# Tuning a minibinder against a nematode RGS protein

The target is an RGS domain-containing protein from the nematode order Rhabditida, and the sequence used here may cover only one domain.

Target sequence: MLYLFSPNEWNFVFDKVITDADGRAQFTKFLQSEYSEENILFWWAVQELRLSDSREQFERTVREMFETFIASDSPLAINIDHDTRMDIVERVDTKDPSTYPENIFDRAQAHVYRLMEKDCFSRFVHTQAYKDLAKRLNLPQTFNLNGRLTPR

Starting minibinder, 90 residues: GKLLELKRAVKELARDVIVFKNLRIAEYDEEFAEEIQELIKETKELVDEVKELVKKNPELKEDYEKALKHYEKYKKEFKEWREIAKKALQ

Modelled complex:
Amino acid sequence: MLYLFSPNEWNFVFDKVITDADGRAQFTKFLQSEYSEENILFWWAVQELRLSDSREQFERTVREMFETFIASDSPLAINIDHDTRMDIVERVDTKDPSTYPENIFDRAQAHVYRLMEKDCFSRFVHTQAYKDLAKRLNLPQTFNLNGRLTPR
Amino acid sequence: GKLLELKRAVKELARDVIVFKNLRIAEYDEEFAEEIQELIKETKELVDEVKELVKKNPELKEDYEKALKHYEKYKKEFKEWREIAKKALQ
Repeated sequence: MLYLFSPNEWNFVFDKVITDADGRAQFTKFLQSEYSEENILFWWAVQELRLSDSREQFERTVREMFETFIASDSPLAINIDHDTRMDIVERVDTKDPSTYPENIFDRAQAHVYRLMEKDCFSRFVHTQAYKDLAKRLNLPQTFNLNGRLTPR
Repeated sequence: GKLLELKRAVKELARDVIVFKNLRIAEYDEEFAEEIQELIKETKELVDEVKELVKKNPELKEDYEKALKHYEKYKKEFKEWREIAKKALQ
């Protein structure tokens, strides 16, 4: 049970990094070195799904995302609990894509967000890539060993 | 073994192709695309090697066919997106 400055301050920094195109690119490269890049790829795909231009595009994208990130045999399958995976499977297994709910991946997205925020990001903030990014985004540049913000 | 090497290569290919598709803004260049093309060629060599192993070791067939399916999927996706990116950058 380790607390940083405040949960809002840590979340704010993480959100700034992954919503910035360059920040997301650098964090993705870091996750590749830790063999967990599927989490950020999935997270961003859900963000883009919300911006679909039409119901038809939404339906196609849901099926593509299911095959890429949810299907258990996919090389990019995300690590989510059985109940979360089965809820998605049940909703996609229908033969009528018009029934796909708009929030179909929200629970899974929240799960991978928390995994990245609590684990990988705490290591990423100690890299030179983060330090360069933090200067550009006016974010804290140093943290203690527990990921605590140490403003300078 | 060679089958494990193939599985790792296919995951790496999938990862790179998805990164290429999702992060093509400003940070992509032809060098990254050429790296992906090289990985496709190297993975093809593993596909061919494991195919020969499956002839002698039928228990490997299911895993080999899954890996081959994913290899072909991401190879196709890369080629399609590379053409889109070339067009967008011209």

The site on the target combines helical residues (Thr28, Gln32, Ser36, Glu37, Glu38, Leu41, Thr68) with loop residues (Tyr35, Asp73, Ser74, Pro75, Leu76). The binder faces it with helices 1 and 3.

All structures and binding effects described here are computed, not measured. Each trial mutates the reference, meaning the best design so far.

## Trial 1: His70Tyr

Binder His70, on helix 3, hydrogen-bonds to the backbone of target Asp73 and rests on Pro75. With tyrosine, predicted binding is stronger, and the mutation is kept. Tyr70 hydrogen-bonds to target Asp73 and lies along Asp73, Ser74 and Pro75, while binder Val10 and Lys66 also gain contacts there. The larger ring probably covers this loop better.

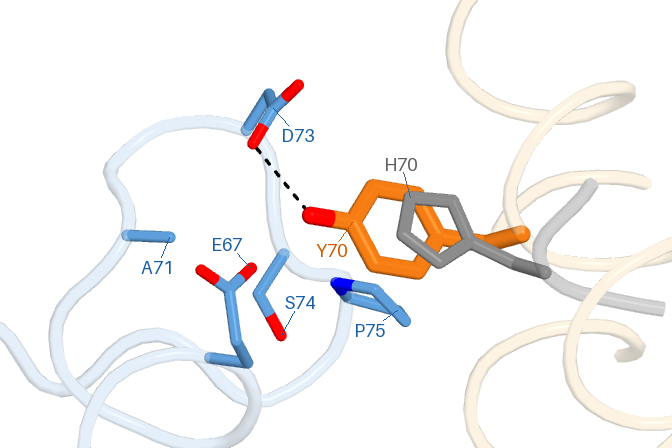
His70Tyr near target Asp73, Ser74 and Pro75, with the old side chain gray, the new one orange and target residues blue. Dashes in these pictures mark polar contacts in a single prediction; the text goes by what most predictions agree on, which may be fewer bonds.

## Trial 2: Arg15Phe

On binder helix 1, Arg15 hydrogen-bonds to target Gln32 and touches Leu41. The phenylalanine variant is predicted to bind much more tightly and becomes the reference. The hydrogen bond is gone, but the ring meets target Thr28, Gln32, Glu37 and Leu41. A flat, rigid ring may fit this helical surface better than a flexible, charged chain.

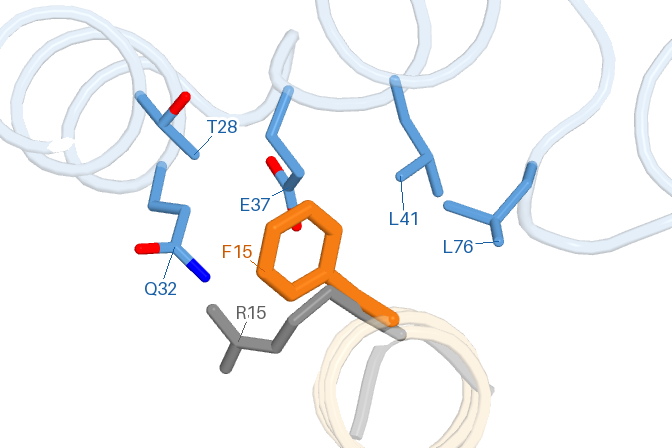
Arg15Phe among target Thr28, Gln32, Glu37 and Leu41.

## Trial 3: Ile18Val

Binder Ile18, on helix 1, sits against target Leu41. The modelled interaction gets stronger with valine, which is carried forward. Val18 still reaches Leu41, while binder Phe15 loses contact with target Gln32. These contacts do not explain the gain.

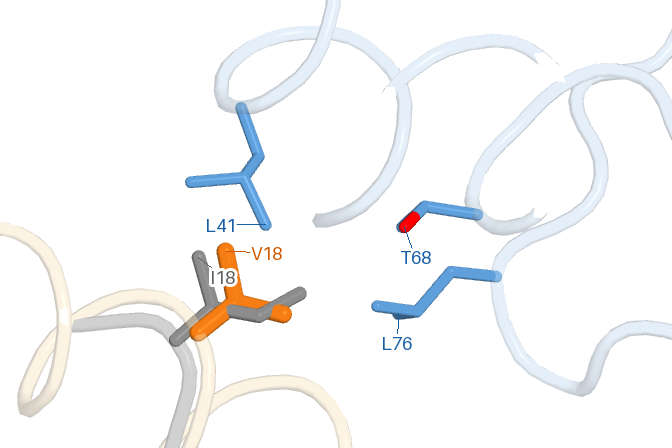
Ile18Val with target Leu41, Thr68 and Leu76.

## Trial 4: Phe15Ser and Lys66Ala

Binder Phe15 contacts target Thr28, Glu37 and Leu41, and binder Lys66, on helix 3, touches target Asp73. Predicted binding is about the same with both mutations, so the reference stands.

Ser15 hydrogen-bonds to target Gln32 and Glu37, and Ala66 still touches Asp73. Binder Tyr70 and Lys73 pick up target Glu67, while binder Arg8 leaves target Tyr35. New polar contacts may offset the lost ring, though neither mutation is tested alone.

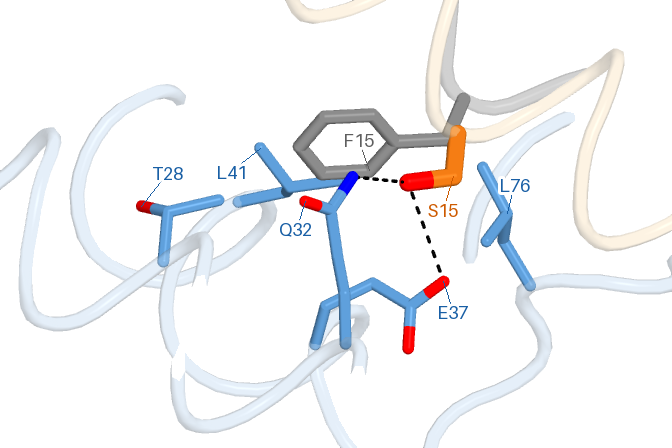
Phe15Ser beside target Thr28, Gln32, Glu37 and Leu41.

## Trial 5: Lys11Arg

Lys11, on binder helix 1, links two parts of the target: it hydrogen-bonds to the Tyr35 backbone and forms a salt bridge with Glu38, while lying against Pro75 and Leu76. Arginine is expected to hurt greatly and is not kept. It retains those contacts and adds a salt bridge to target Glu37 and a hydrogen bond to the Pro75 backbone, so the contacts leave the loss unexplained. Its broad guanidinium group may fit less comfortably than lysine's compact amine.

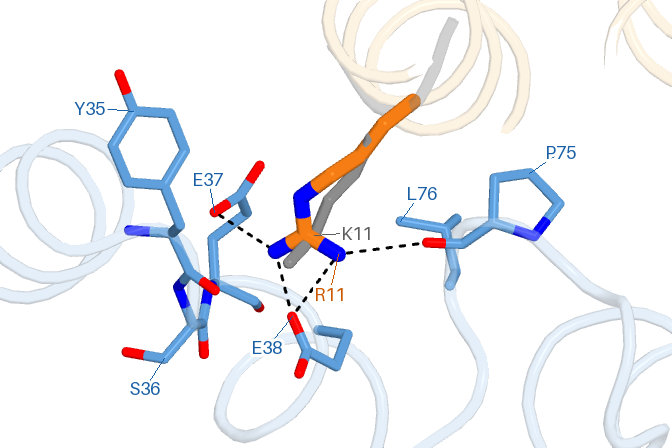
Lys11Arg among target Tyr35, Glu37, Glu38 and Pro75.

## Trial 6: Lys11Arg and Tyr70Phe

Binder Lys11 holds target Tyr35 and Glu38, while binder Tyr70 lines target Asp73, Ser74 and Pro75, without a hydrogen bond in this reference. The double mutant is predicted to bind more weakly and is set aside. Phe70 preserves the loop contacts, whereas Arg11 makes its extra polar links but stops packing against target Pro75 and Leu76. Given trial 5, arginine is the likely liability.

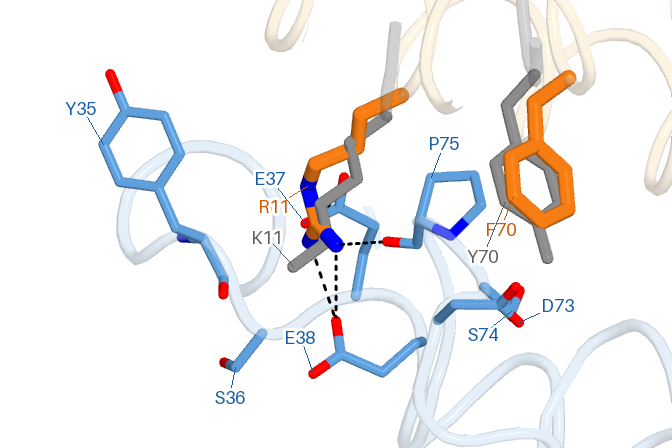
Lys11Arg and Tyr70Phe with target Tyr35, Glu37, Glu38, Asp73 and Pro75.

## Trial 7: Arg8Phe and Tyr70His

Binder Arg8, on helix 1, leans on target Tyr35, and binder Tyr70 covers the Asp73 loop. The modelled interaction gets weaker, leaving the reference unchanged. Phe8 still meets Tyr35, while His70 bonds to the target Asp73 backbone but misses Ser74. Reduced loop coverage would agree with trial 1, although Phe8 may also contribute.

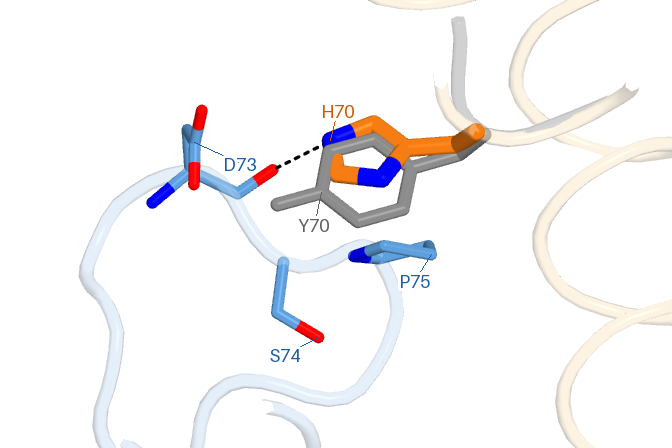
Tyr70His beside target Asp73, Ser74 and Pro75.

## Trial 8: Ala14Gly

Ala14, on binder helix 1, nestles against target Pro75 and Leu76. Predicted binding is far weaker with glycine, so alanine stays. Gly14 only grazes Leu76. Removing the methyl group probably leaves a gap, and glycine's flexibility may also destabilize the helix.

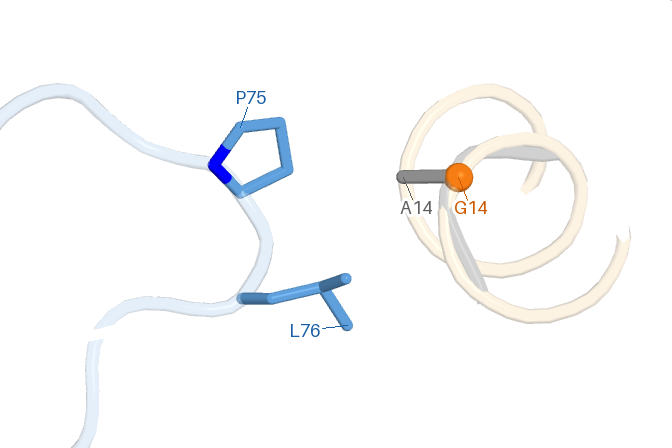
Ala14Gly next to target Pro75 and Leu76.

## Trial 9: Lys11Tyr and Tyr74Asn

Binder Lys11 pairs with target Glu38, while binder Tyr74, on helix 3, only brushes target Thr68 and Pro75. Together the mutations are expected to hurt severely, and both are dropped. The binder cannot be placed reliably, so its new contacts are unknown. Losing lysine's polar links is a plausible cause, but Asn74 may matter too.

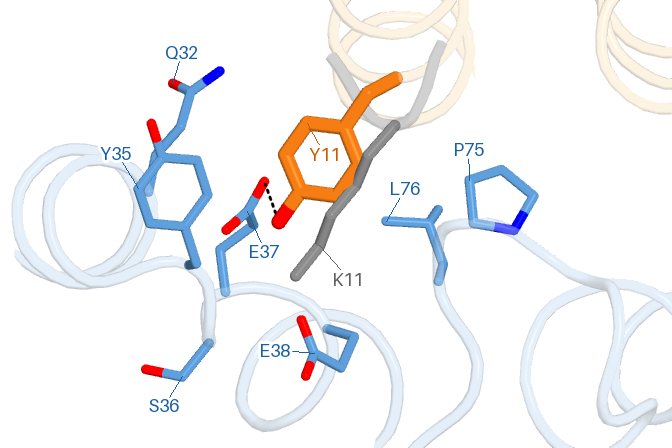
Lys11Tyr with target Tyr35, Glu38, Pro75 and Leu76.

## Trial 10: Val10Trp

Binder Val10, on helix 1, touches target Pro75. The tryptophan variant is predicted to bind much more weakly and is discarded. Trp10 meets the same proline and finds no new partner. The contacts offer no clear cause, though the bulky indole may be hard to accommodate.

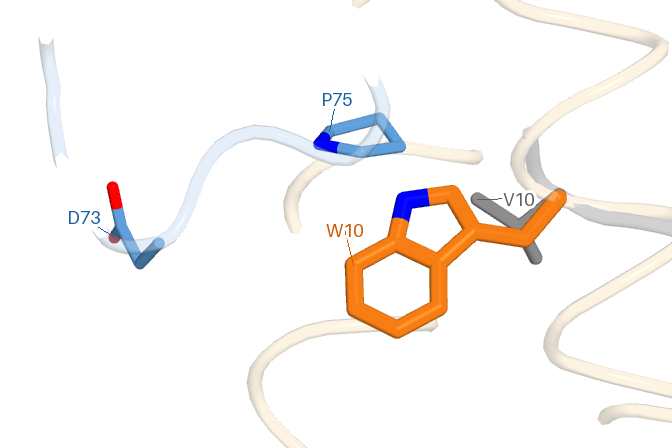
Val10Trp near target Asp73 and Pro75.

## Trial 11: Lys11Val and Ala14Val

Binder Lys11 and Ala14 both rest on target Pro75 and Leu76, with the lysine also reaching Tyr35 and Glu38. Two valines make predicted binding far weaker, and the reference is retained. No dependable model of the complex emerges. Valine cannot supply lysine's charge and may crowd position 14, but these effects cannot be separated.

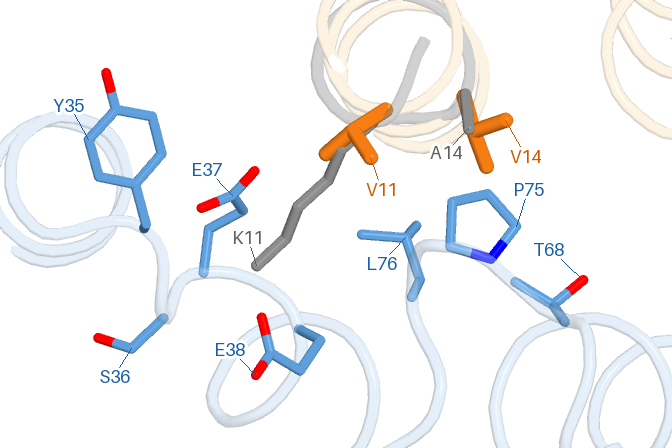
Lys11Val and Ala14Val with target Tyr35, Glu38, Pro75 and Leu76.

## Trial 12: Lys11Ile

Here binder Lys11, with its bonds to target Tyr35 and Glu38, changes alone. The modelled interaction gets much weaker, so lysine remains. Ile11 loses both bonds and scarcely reaches target Pro75. The binder shifts, bringing its Val18 onto target Phe69 and its Val19 onto target Trp44, while its Arg8 leaves Tyr35. This suggests that lysine helps fix the binder's position.

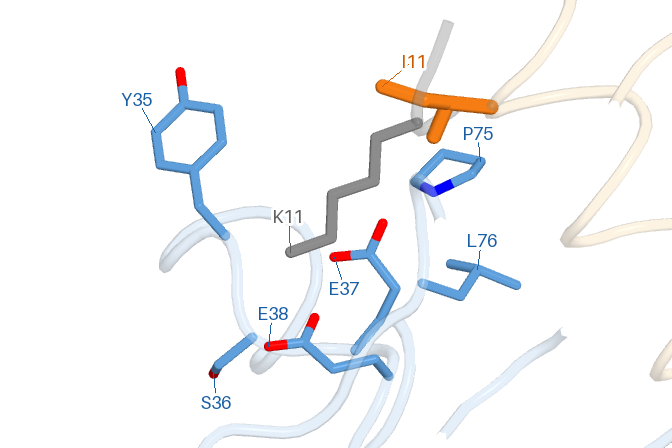
Lys11Ile among target Tyr35, Glu38, Pro75 and Leu76.

## Trial 13: Glu12Ala and Ala85Phe

Neither Glu12, on binder helix 1, nor Ala85, on helix 3, makes lasting contact with the target. The pair of mutations is expected to help, and both enter the reference. The new residues also lack steady contacts, so the effect seems indirect. Alanine could favor the helix or reduce repulsion from an acidic site, but neither mutation can be credited alone.

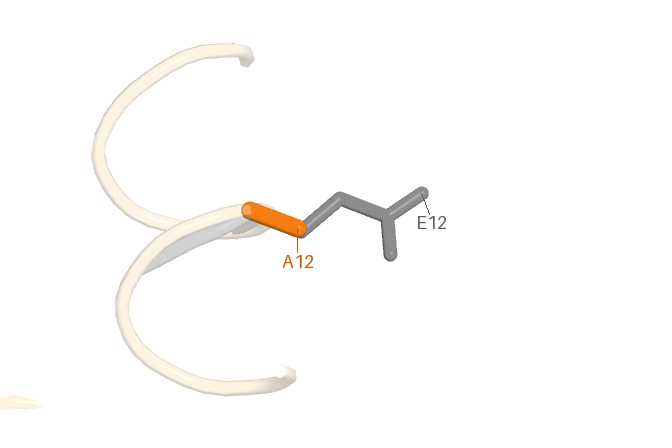
Glu12Ala, with no target residue close enough to be drawn.

## Trial 14: Tyr70Arg

In this reference, binder Tyr70 hydrogen-bonds to target Asp73 and spans Asp73, Ser74 and Pro75. Predicted binding is weaker with arginine, which is not adopted. Arg70 bonds to the Asp73 backbone but packs only against Pro75, and binder Lys69 loses its salt bridge to Asp73. Positive charge apparently cannot replace the ring's coverage.

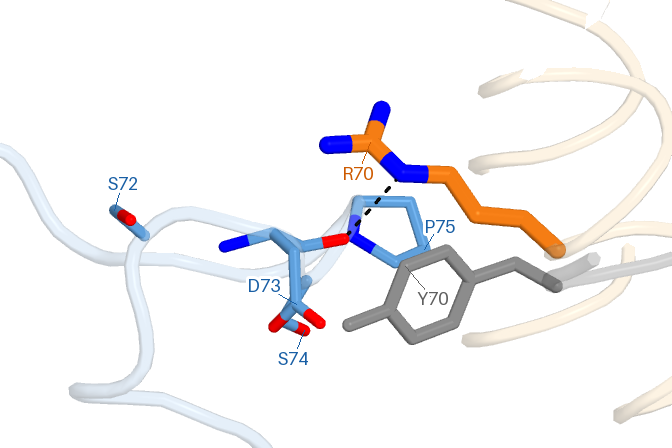
Tyr70Arg beside target Ser72, Asp73, Ser74 and Pro75.

## Trial 15: Phe15Ile

Binder Phe15 lies across target Thr28, Glu37 and Leu41. With isoleucine the design is predicted to bind far more weakly, so the ring stays. Ile15 trades target Thr28 for Leu76, and binder Lys11 loses target Pro75. Hydrophobicity alone seems insufficient, as isoleucine offers neither phenylalanine's reach nor serine's hydrogen bonds.

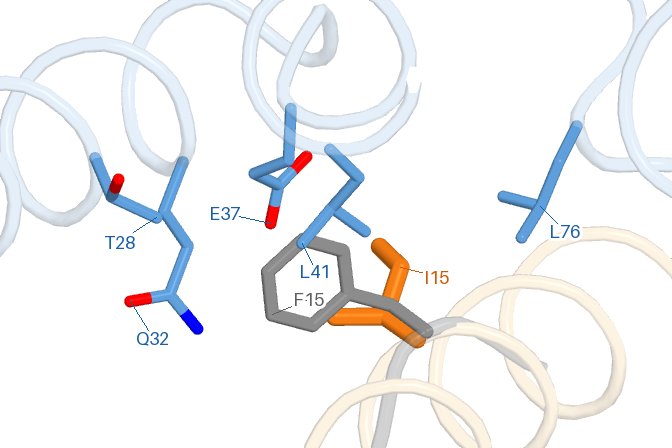
Phe15Ile among target Thr28, Glu37, Leu41 and Leu76.

## Trial 16: Val19Tyr

Binder Val19, on helix 1, makes glancing contact with target Leu41. The modelled interaction gets weaker with tyrosine, and valine is retained. Tyr19 finds no consistent partner on the target, leaving the cause unclear.

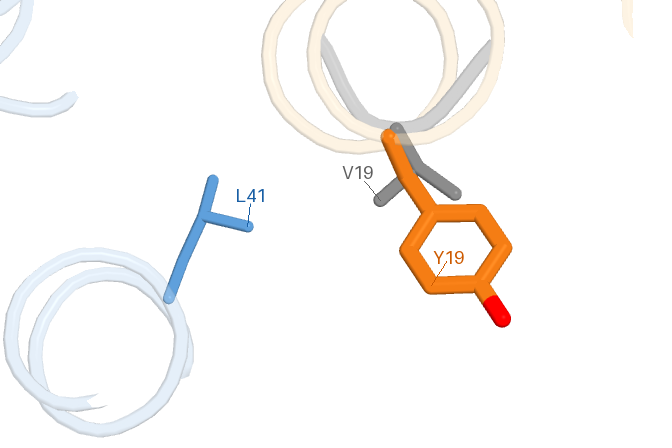
Val19Tyr near target Leu41.

## The resulting design

The best design comes from trial 13 and carries Glu12Ala, Arg15Phe, Ile18Val, His70Tyr and Ala85Phe. Its interface is modelled with confidence, and its predicted binding is far stronger than that of the starting design.

Final sequence: GKLLELKRAVKALAFDVVVFKNLRIAEYDEEFAEEIQELIKETKELVDEVKELVKKNPELKEDYEKALKYYEKYKKEFKEWREIFKKALQ

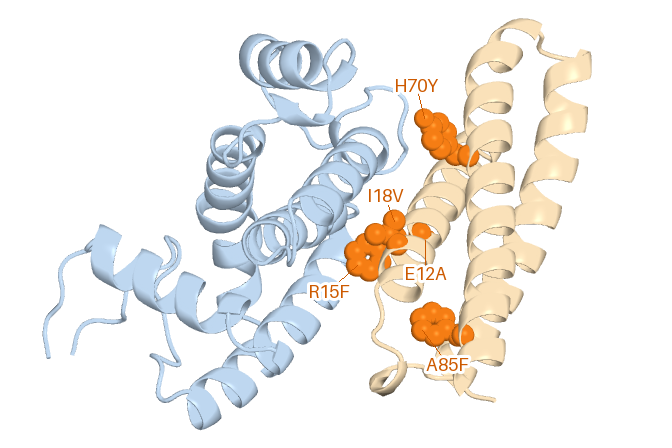
The final complex, with the target pale blue, the binder pale orange and side chains that differ from the start as orange spheres.

## What this target wants from a binder

On binder helix 1, the predictions favor lysine at position 11, joining the target's Tyr35 backbone, Glu38 and Pro75. They favor compact nonpolar residues nearby: binder Val10 against target Pro75, binder Ala14 against target Pro75 and Leu76, and binder Val18 against target Leu41. At binder position 15, phenylalanine suits the surface formed by target Thr28, Glu37 and Leu41, although serine does about as well when paired with Lys66Ala.

On helix 3, they favor tyrosine at binder position 70, covering the target loop from Asp73 to Pro75. Binder Lys69 adds a salt bridge to target Asp73, and back on helix 1, binder Arg8 rests on target Tyr35.

The predictions argue against replacing binder Lys11, even with arginine. They also disfavor tryptophan at 10, glycine at 14, arginine or isoleucine at 15, tyrosine at 19, and histidine or arginine at 70. At this site, a side chain's fit appears to matter more than added bulk or extra polar contacts.